User: The target is UPF0102 protein SAMN02910406_01654 from Oscillospiraceae, and the stretch used may be one domain of it. The binder is a nanobody of 120 residues. Numbering runs sequentially along each chain, so it follows no antibody scheme.
Target: MQKKQNSRDIGEDYVCGYLRENGYEILERNFTVRGGEIDIIASQGNKIAFVEVKTRKVGALTTGESAITYTKKQRLIKTARVYLSKKNIKAFCRFDVAVVHHDGGKVVFFKYYRSAFDASSK
Starting nanobody: EVQLVESGGGLVQAGGSLRLSCAASGFTDNNYLMTWYRQAPGKEREWVAAISPDGYAVYADSVKGRFTISRDNSKNTVYLQMNSLKPEDTAVYYCNVDVVLPDGSIKNYWGQGTQVTVSS

Backbone model:
């Protein structure tokens, strides 16, 4: 049975390529703990970026808009702290957001926001 | 503030052509995906075509080969050239932009629409 590539894989693969092109090393993908998941964890020098990837298929309507909720931000922060503790890492950390739109597996729009929020954000 | 204004709609006979424009203002750059949707009476709004900042165009199957989307970034304007029009193309045509805000949220902007009516 041949697995088809889903929207999440398309977006994450593209973002990993972007990060590598910009000098980042990919440390982990889909790091999961009870209560949270981080899509991509990457490093450059003494910095760690925890990246949320938002992937959309072209033509999908969004009824209304939503920010990353306070609850979601807290889950991401907690998950990031678990990762850092587990790896015994002391580094400057930031939370980034990447937006990917695709059509049939081809990425047609991409935007990357560095430091979209930090651990003190509401 | 972001505004989208559609123009170019009208009444045309089947087989004819129209060119729609969507003028965008209030953006600080042209780095956004522009999308055309349409809505016929009694139907849900449906996707028609989209164009990336660098000009890569994508079409719904129902319009491939008949419609061409293009953009002029110097004017912040997107065009929809509609050829070989059919009565089923009758709809209000809307342009749409998704702007990704720094907090990761998506702000969706719609124009007020332009009517296209195709008579047989």
């Amino acid at each position: 049975m041949q697995k088809k590539q889903n929207s999440r894989d398309i977006g994450e693969d593209y973002v990993c390529g972007y990060l590598r092109e910009n000098g980042y090393e990919i440390l982990e993908r889909n790091f999961t703990v009870r209560g949270g998941e981080i899509d991509i964890i990457a490093s450059q020098g003494n910095k760690i970026a925890f990246v949320e990837v938002k992937t959309r298929k072209v033509g999908a309507l969004t009824t209304g808009e939503s920010a990353i909720t306070y609850t979601k931000k807290q889950r991401l922060i907690k998950t990031a702290r678990v990762y850092l503790s587990k790896k015994n890492i002391k580094a400057f950390c930031r939370f980034d957001v990447a937006v990917v739109h695709h059509d049939g597996g081809k990425v047609v729009f991409f935007k990357y926001y560095r430091s979209a929020f930090d651990a003190s954000s509401k | 503030e972001v505004q989208l204004v559609e123009s170019g709609g009208g009444l045309v006979q089947a087989g004819g052509s129209l060119r729609l424009s969507c003028a965008a203002s209030g953006f600080t750059d042209n780095n956004y995906l522009m999308t055309w949707y349409r809505q016929a009476p009694g139907k849900e709004r449906e996707w028609v075509a989209a164009i990336s900042p660098d000009g890569y165009a994508v079409y719904a199957d129902s319009v491939k080969g008949r419609f061409t989307i293009s953009r002029d970034n110097s004017k912040n304007t997107v065009y929809l050239q509609m050829n070989s029009l059919k009565p089923e193309d009758t709809a209000v045509y809307y342009c749409n932009v998704d702007v990704v805000l720094p907090d990761g949220s998506i702000k969706n902007y719609w124009g007020q629409g332009t009517q296209v009516t195709v008579s047989s």
Where on the target does the nanobody sit?

Expert: Mostly on strands, around the target's Arg56, Val99, His101, Asp103, Lys106, Val108, Phe109 and Tyr113, with nearby loops adding Val58, Gly59, Leu61, Glu65 and Ala67. It is a largely greasy surface with basic residues among it. Leu33 in CDR1 lies against His101 and Phe109, Tyr56 in CDR2 covers Lys106 and Val108, and Asp98 in CDR3 forms a salt bridge with Arg56. The framework residues Tyr37 and Trp47 rest on the 58–61 loop. All the structures, and every change in binding, are computed predictions, not measurements.

User: The first trial takes Leu101, in CDR3, to Glu. What does that do?

Expert: Leu101 has no steady contact with the target. The mutant ranks about level with the parent sequence, which stays as it is. Glu101 only brushes the target's Tyr113. Probably a side chain with so little contact either way has little to gain or lose.

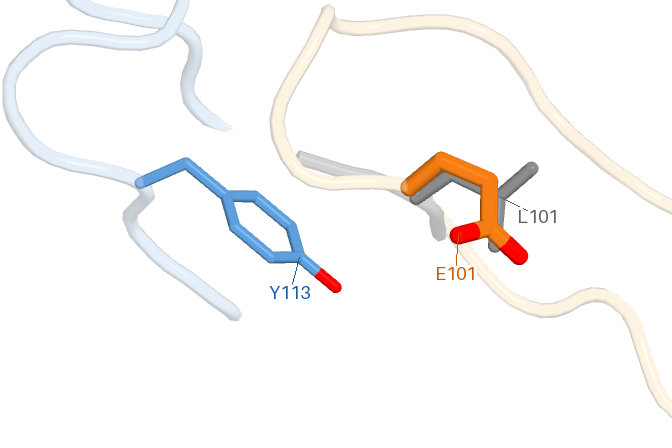
Leu101 (gray) to Glu (orange) on the binder, with the target's Tyr113 in blue. The close-ups each come from a single predicted structure, whose polar contacts are dashed; some don't hold up in repeat predictions, and the text doesn't count them.

User: And Tyr56 to Ser, in CDR2?

Expert: Tyr56 lies against the target's Lys106 and Val108. By the model, the mutant is about as likely to bind as the parent sequence, so nothing is carried forward. Ser56 has no steady contact, while the binder's Tyr37 picks up Gly59. The small side chain gives up the aromatic contact, and the gain at Tyr37 may offset that.

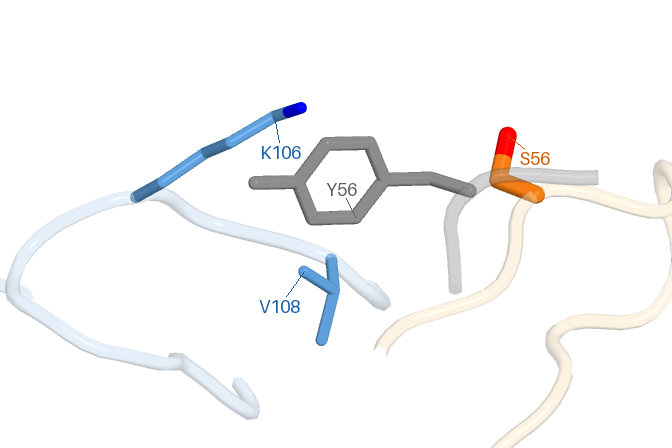
Tyr56 to Ser, beside the target's Lys106 and Val108.

User: Next, a pair: Leu33 to Tyr in CDR1 and Ile106 to Ala in CDR3.

Expert: Leu33 rests on the target's His101 and Phe109, and Ile106 just grazes Glu65 and Ser66. The pair ranks far worse, and the parent sequence is kept. The model finds no reliable placement for the mutant, so its contacts can't be read. Both mutations alter greasy side chains, one by adding a polar group and bulk, the other by trimming, but the trial can't say which does the harm.

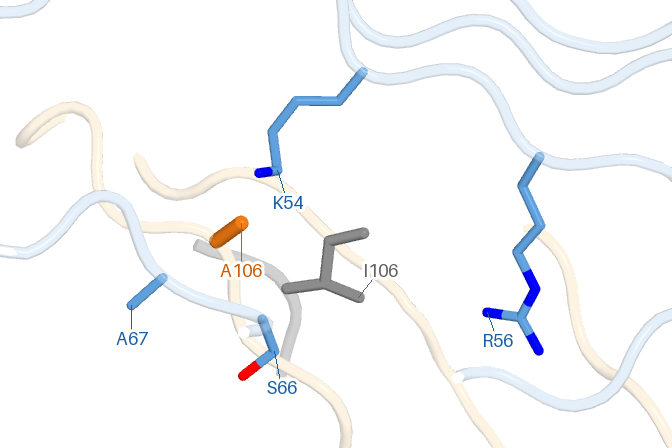
Ile106 to Ala, with the target's Lys54, Arg56, Ser66 and Ala67.

User: What about Val99 to Leu, in CDR3?

Expert: Val99 makes no steady contact with the target. The mutation is predicted to improve binding, and Leu99 joins the parent sequence. Yet Leu99 has no steady contact either, so the contacts don't explain the gain.

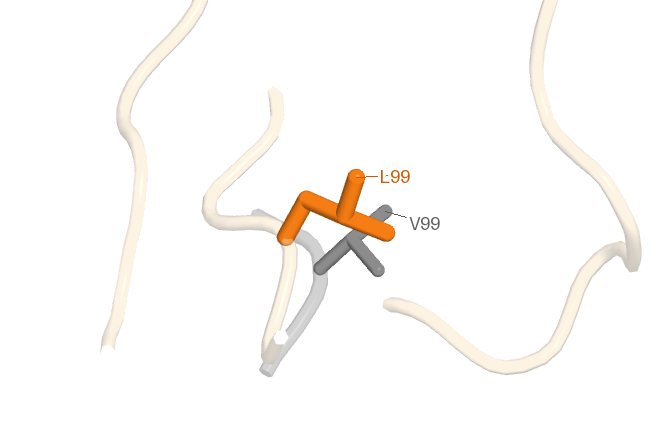
Val99 to Leu, with no target residue close enough to be drawn.

User: Now Tyr32 to Asp, in CDR1.

Expert: Tyr32 lightly touches the target's Phe109. The mutant ranks worse, so Tyr32 stays. Asp32 does form a salt bridge with the target's Lys111, but the binder's Tyr37 loses its contact with Leu61. The likely reading is that one new charge pair doesn't repay the aromatic and greasy contact given up.

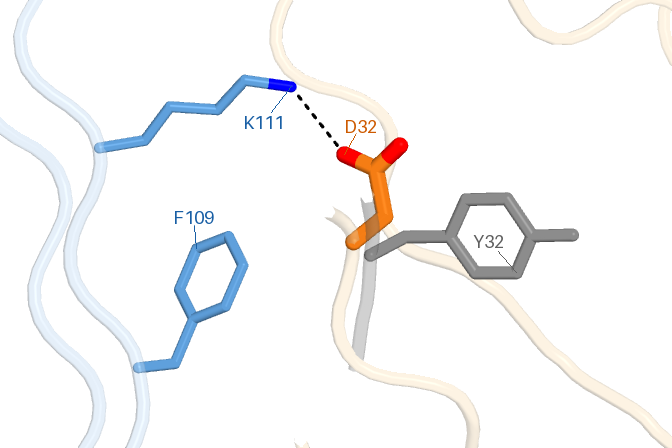
Tyr32 to Asp, near the target's Phe109 and Lys111.

User: Then three together: Leu33 to Thr, Asp103 to Gln and Ser105 to Asp.

Expert: Leu33 lies against the target's His101. In CDR3, Asp103 skims Ile68, Val97 and Ala116, and Ser105 skims Ser66, Ala67 and Ile68. The triple mutant is far less likely to bind, by the model, and is dropped. No trustworthy pose comes out of it. Thr is smaller and more polar than Leu, which may suit His101 less well, but three mutations at once leave the blame unassigned.

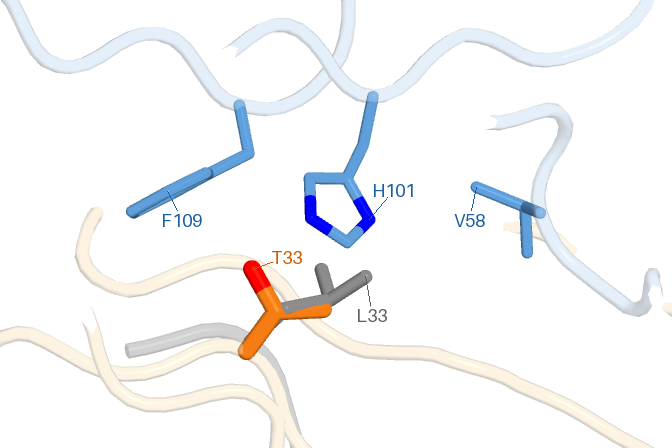
Leu33 to Thr, the variant laid onto the earlier design's pose, with the target's Val58, His101 and Phe109.

User: Leu33 to Thr again, this time with Tyr56 to Trp?

Expert: Leu33 sits on the target's His101, and Tyr56 on Lys106 and Val108. Binding is predicted to be impaired heavily, and the parent sequence stands. Again the model can't settle the mutant on the target. The loss of greasy surface at position 33 may contribute, but Trp56 is never tried alone, so its share is unknown.

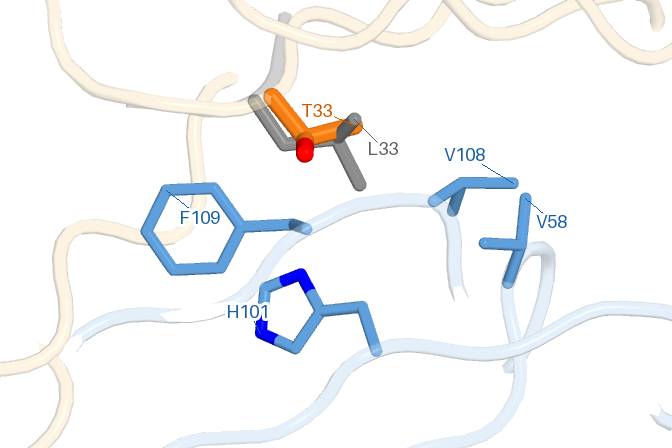
Leu33 to Thr, with the target's Val58, His101, Val108 and Phe109.

User: And Leu33 to Tyr with Leu101 to Phe?

Expert: Leu33 still rests on the target's His101, while Leu101 barely reaches Tyr113. This pair, too, ranks far worse and goes no further. Its pose is too uncertain to read. Tyr brings a polar group and more bulk where Leu fits, a plausible cause, though Phe101 could share in it.

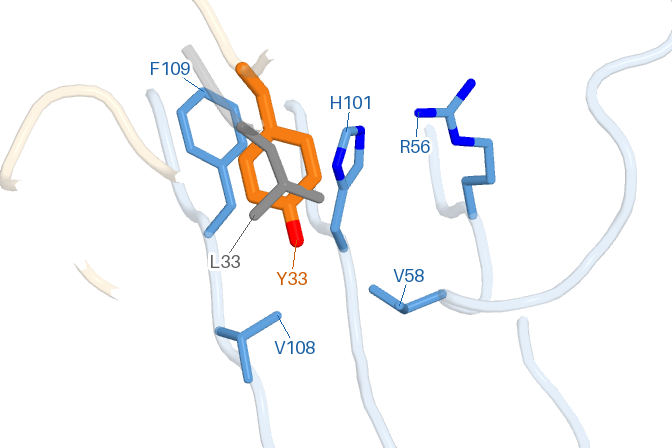
Leu33 to Tyr, with the target's Arg56, Val58, His101, Val108 and Phe109.

User: Next come Ser52 to Asn, in CDR2, and Asn108 to Ser, late in CDR3.

Expert: Ser52 brushes the target's Val108, and Asn108 brushes Glu65. The double mutant is more likely to bind, by the model, and both mutations enter the parent sequence. Asn52 now hydrogen-bonds through its side chain to the backbone of the target's Val108 and lies against that residue; Ser108 only grazes Thr62. Elsewhere, Leu33 moves from His101 to Val58, Tyr37 gains a hydrogen bond to the backbone of Gly59, and Pro102 replaces Val100 against Tyr113. Asn's longer polar side chain probably helps, but the two mutations aren't separated.

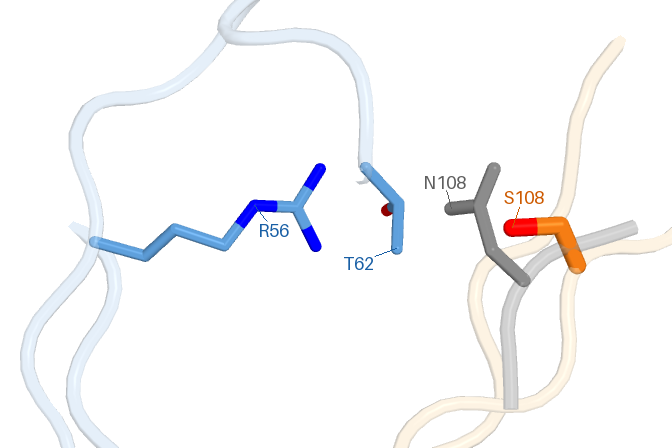
Asn108 to Ser, with the target's Arg56 and Thr62.

User: What happens with Asn31 to Asp, in CDR1?

Expert: Asn31 grazes the target's Phe109 and Lys111. The mutant ranks about the same, and Asn31 is kept. Asp31 engages Lys111 fully, with a salt bridge, a hydrogen bond from its own backbone and close contact. Meanwhile Tyr37 loses its hydrogen bond to the backbone of Gly59, which may cancel the gain.

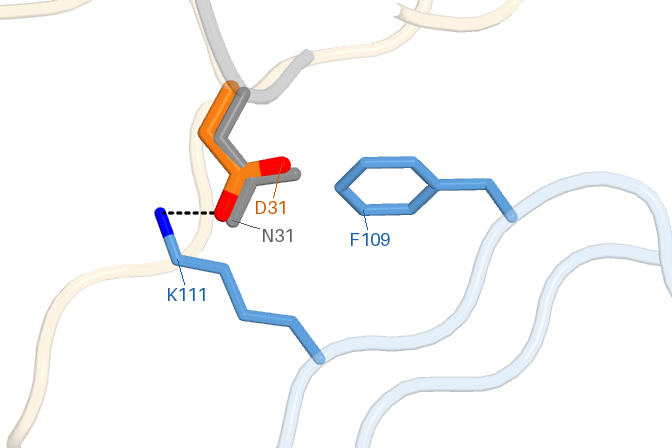
Asn31 to Asp, beside the target's Phe109 and Lys111.

User: Now Asn52 to Tyr.

Expert: Asn52 holds the backbone of the target's Val108 with a hydrogen bond and lies against that residue. The mutation is predicted to impair binding badly, so Asn52 stays. The model offers no dependable pose. Tyr is much bulkier than Asn, and the likely trouble is room.

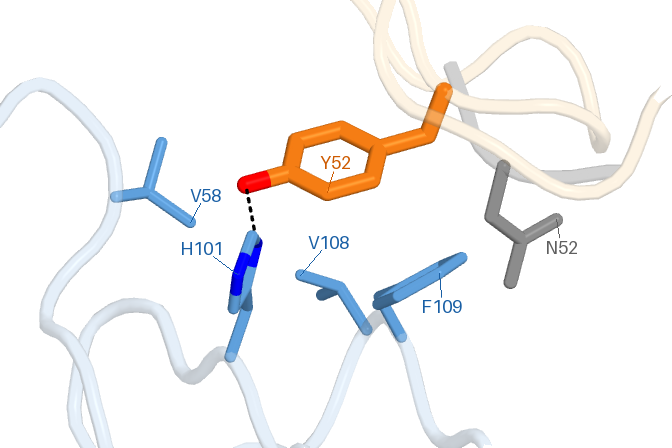
Asn52 to Tyr, with the target's Val58, His101, Val108 and Phe109.

User: And the opposite in size, Asn52 to Gly?

Expert: The same hydrogen bond and contact at the target's Val108 are at stake. The mutant ranks worse, though not drastically, and is not adopted. Gly52 only skims Val108. The binder's Leu33 swaps Val58 for His101, and its own Val58 gains the target's Val58. Gly has no side chain to make the hydrogen bond, which probably accounts for the loss.

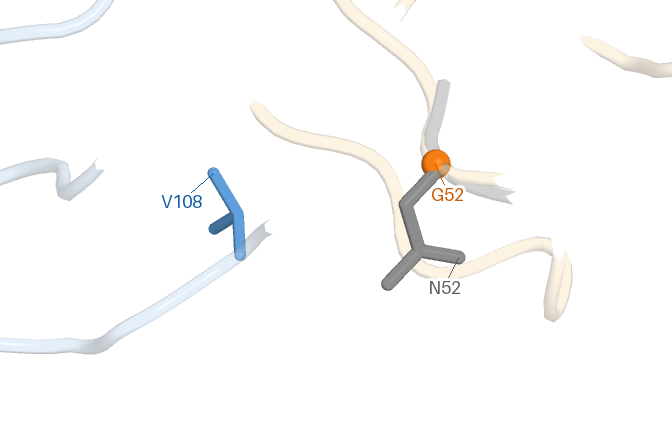
Asn52 to Gly, with the target's Val108.

User: Three neighbours in CDR3 next: Gly104 to Thr, Ser105 to Val and Ile106 to Thr.

Expert: Gly104 grazes the target's Lys54, Ser66 and Val97; Ser105 lies against Ala67, and Ile106 against Arg56 and Thr62. The triple mutant ranks level with the parent sequence, which is unchanged. Thr104 now covers Ile68, Val97, Ala116 and Phe117, Val105 keeps Ala67, and Thr106 hydrogen-bonds to Lys54 and pairs backbone to backbone with Ser66. In exchange, Asp103 loses its backbone pairing with Ile68, and Pro102 leaves Tyr113. Contacts seem to be traded, not added.

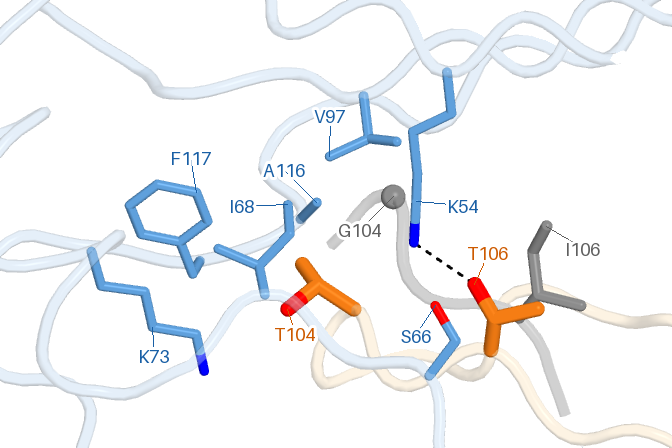
Gly104 to Thr and Ile106 to Thr, the old binder laid onto the new pose, with the target's Lys54, Ser66, Ile68, Lys73, Val97, Ala116 and Phe117.

User: Pro102 to Gly, also in CDR3?

Expert: Pro102 lies against the target's Tyr113. The change makes next to no difference to the ranking, and Pro102 remains. Gly102 just touches Ala116 and Phe117, while Val100 takes over Tyr113 and Asp29 forms a salt bridge with Lys111. Against that, Asn52 no longer lies against Val108, and Asp103 loses its backbone pairing with Ile68. Gains and losses may roughly balance.

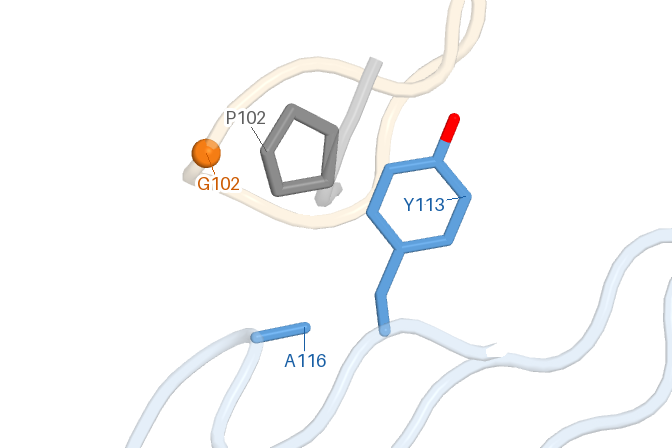
Pro102 to Gly, with the target's Tyr113 and Ala116.

User: Then Asp98 to Pro, at the start of CDR3.

Expert: Asp98 has a salt bridge with the target's Arg56 and a hydrogen bond to Thr62. The mutant ranks better, and Pro98 is carried forward. Pro98 itself has no steady contact, so both polar links are gone. Val100 now reaches Lys111 and Tyr113, and Leu33 returns to His101 from Val58, while Asp103 loses its pairing with Ile68. These shifts don't plainly explain why giving up a salt bridge pays.

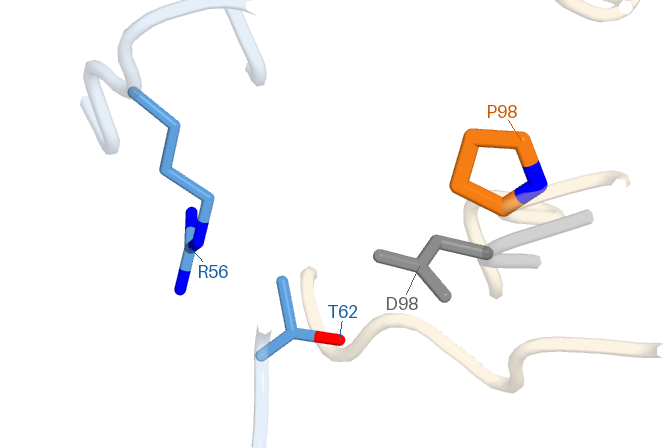
Asp98 to Pro, with the target's Arg56 and Thr62.

User: Back to CDR2: Asn52 to Phe.

Expert: Asn52 still bonds to the backbone of the target's Val108 and rests on that residue. The mutant is far less likely to bind, by the model, and Asn52 stays. No firm pose emerges. Phe is bulky and can't hydrogen-bond through its side chain, so it probably suits this spot poorly on both counts.

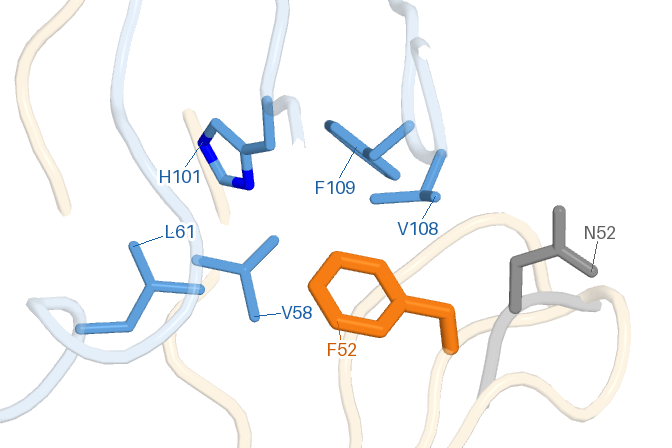
Asn52 to Phe, with the target's Val58, Leu61, His101, Val108 and Phe109.

User: Another CDR3 set: Pro102 to Ser, Asp103 to Glu and Ile106 to Leu.

Expert: Pro102 lies against the target's Tyr113, Asp103 against Ala67, and Ile106 against Arg56 and Glu65. Together the mutations are predicted to improve binding, and all three are carried forward. The pose shifts: Leu106 reaches Lys54, Ile68, Val97 and Val99, Glu103 brushes Lys73, and Ser102 has no steady contact. Asp29 gains a salt bridge with Lys111, and Asn31 a hydrogen bond from its backbone to the same residue. Val100 drops Val99 and Lys111. Leu106 among greasy residues is a likely help, but nothing here isolates it.

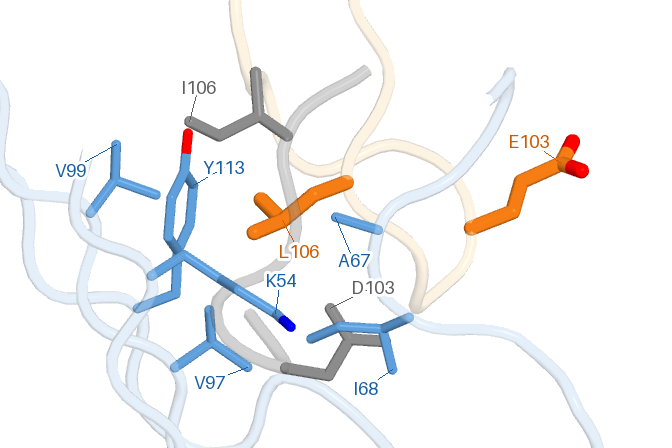
Ile106 to Leu and Asp103 to Glu, the old binder laid onto the new pose, with the target's Lys54, Ala67, Ile68, Val97, Val99 and Tyr113.

User: Which design is the overall best?

Expert: This latest one, with seven mutations from the start: Ser52 to Asn, Asp98 to Pro, Val99 to Leu, Pro102 to Ser, Asp103 to Glu, Ile106 to Leu and Asn108 to Ser. It ranks far better than the starting nanobody, and its modelled interface is confident.
Final nanobody: EVQLVESGGGLVQAGGSLRLSCAASGFTDNNYLMTWYRQAPGKEREWVAAINPDGYAVYADSVKGRFTISRDNSKNTVYLQMNSLKPEDTAVYYCNVPLVLSEGSLKSYWGQGTQVTVSS

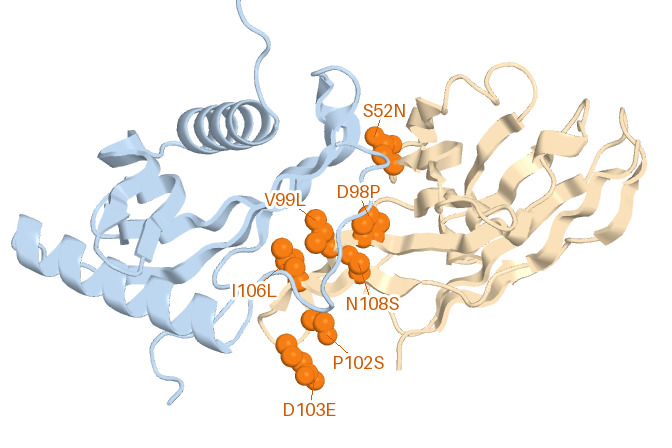
The whole final complex, target in pale blue and binder in pale orange, with the side chains that differ from the start as orange spheres.

User: So what does this target want from a binder?

Expert: The predictions favor greasy side chains over the strands. At position 33, Leu sits on the target's His101 and Phe109; every trial replacing it with Tyr or Thr ranks far worse, though always alongside another mutation. At 106, Leu reaches Ile68, Val97 and Val99 in the best design, but its own share is unproven, and a set containing Thr106 ranks level in an earlier parent sequence.

Position 52 wants a mid-sized polar side chain that can bond to the backbone of Val108. Asn does this; Gly ranks worse, and Tyr and Phe far worse, each tested alone. Tyr37 and Trp47 rest on the 58–61 loop throughout the readable poses, and are worth keeping, though neither is ever mutated.

Acids aimed at Lys111 deserve caution: Asp31 changes little and Asp32 ranks worse, despite their salt bridges. Losing the one to Arg56 even comes with a better ranking when Pro replaces Asp98. Leu at 99 is also favored, for reasons the contacts don't show. Positions 56, 101 and 102 look more forgiving, since Ser, Glu and Gly there, each alone, leave the ranking about level. What the predictions favor avoiding is bulk at 52, polar replacements at 33, and trust in a salt bridge for its own sake.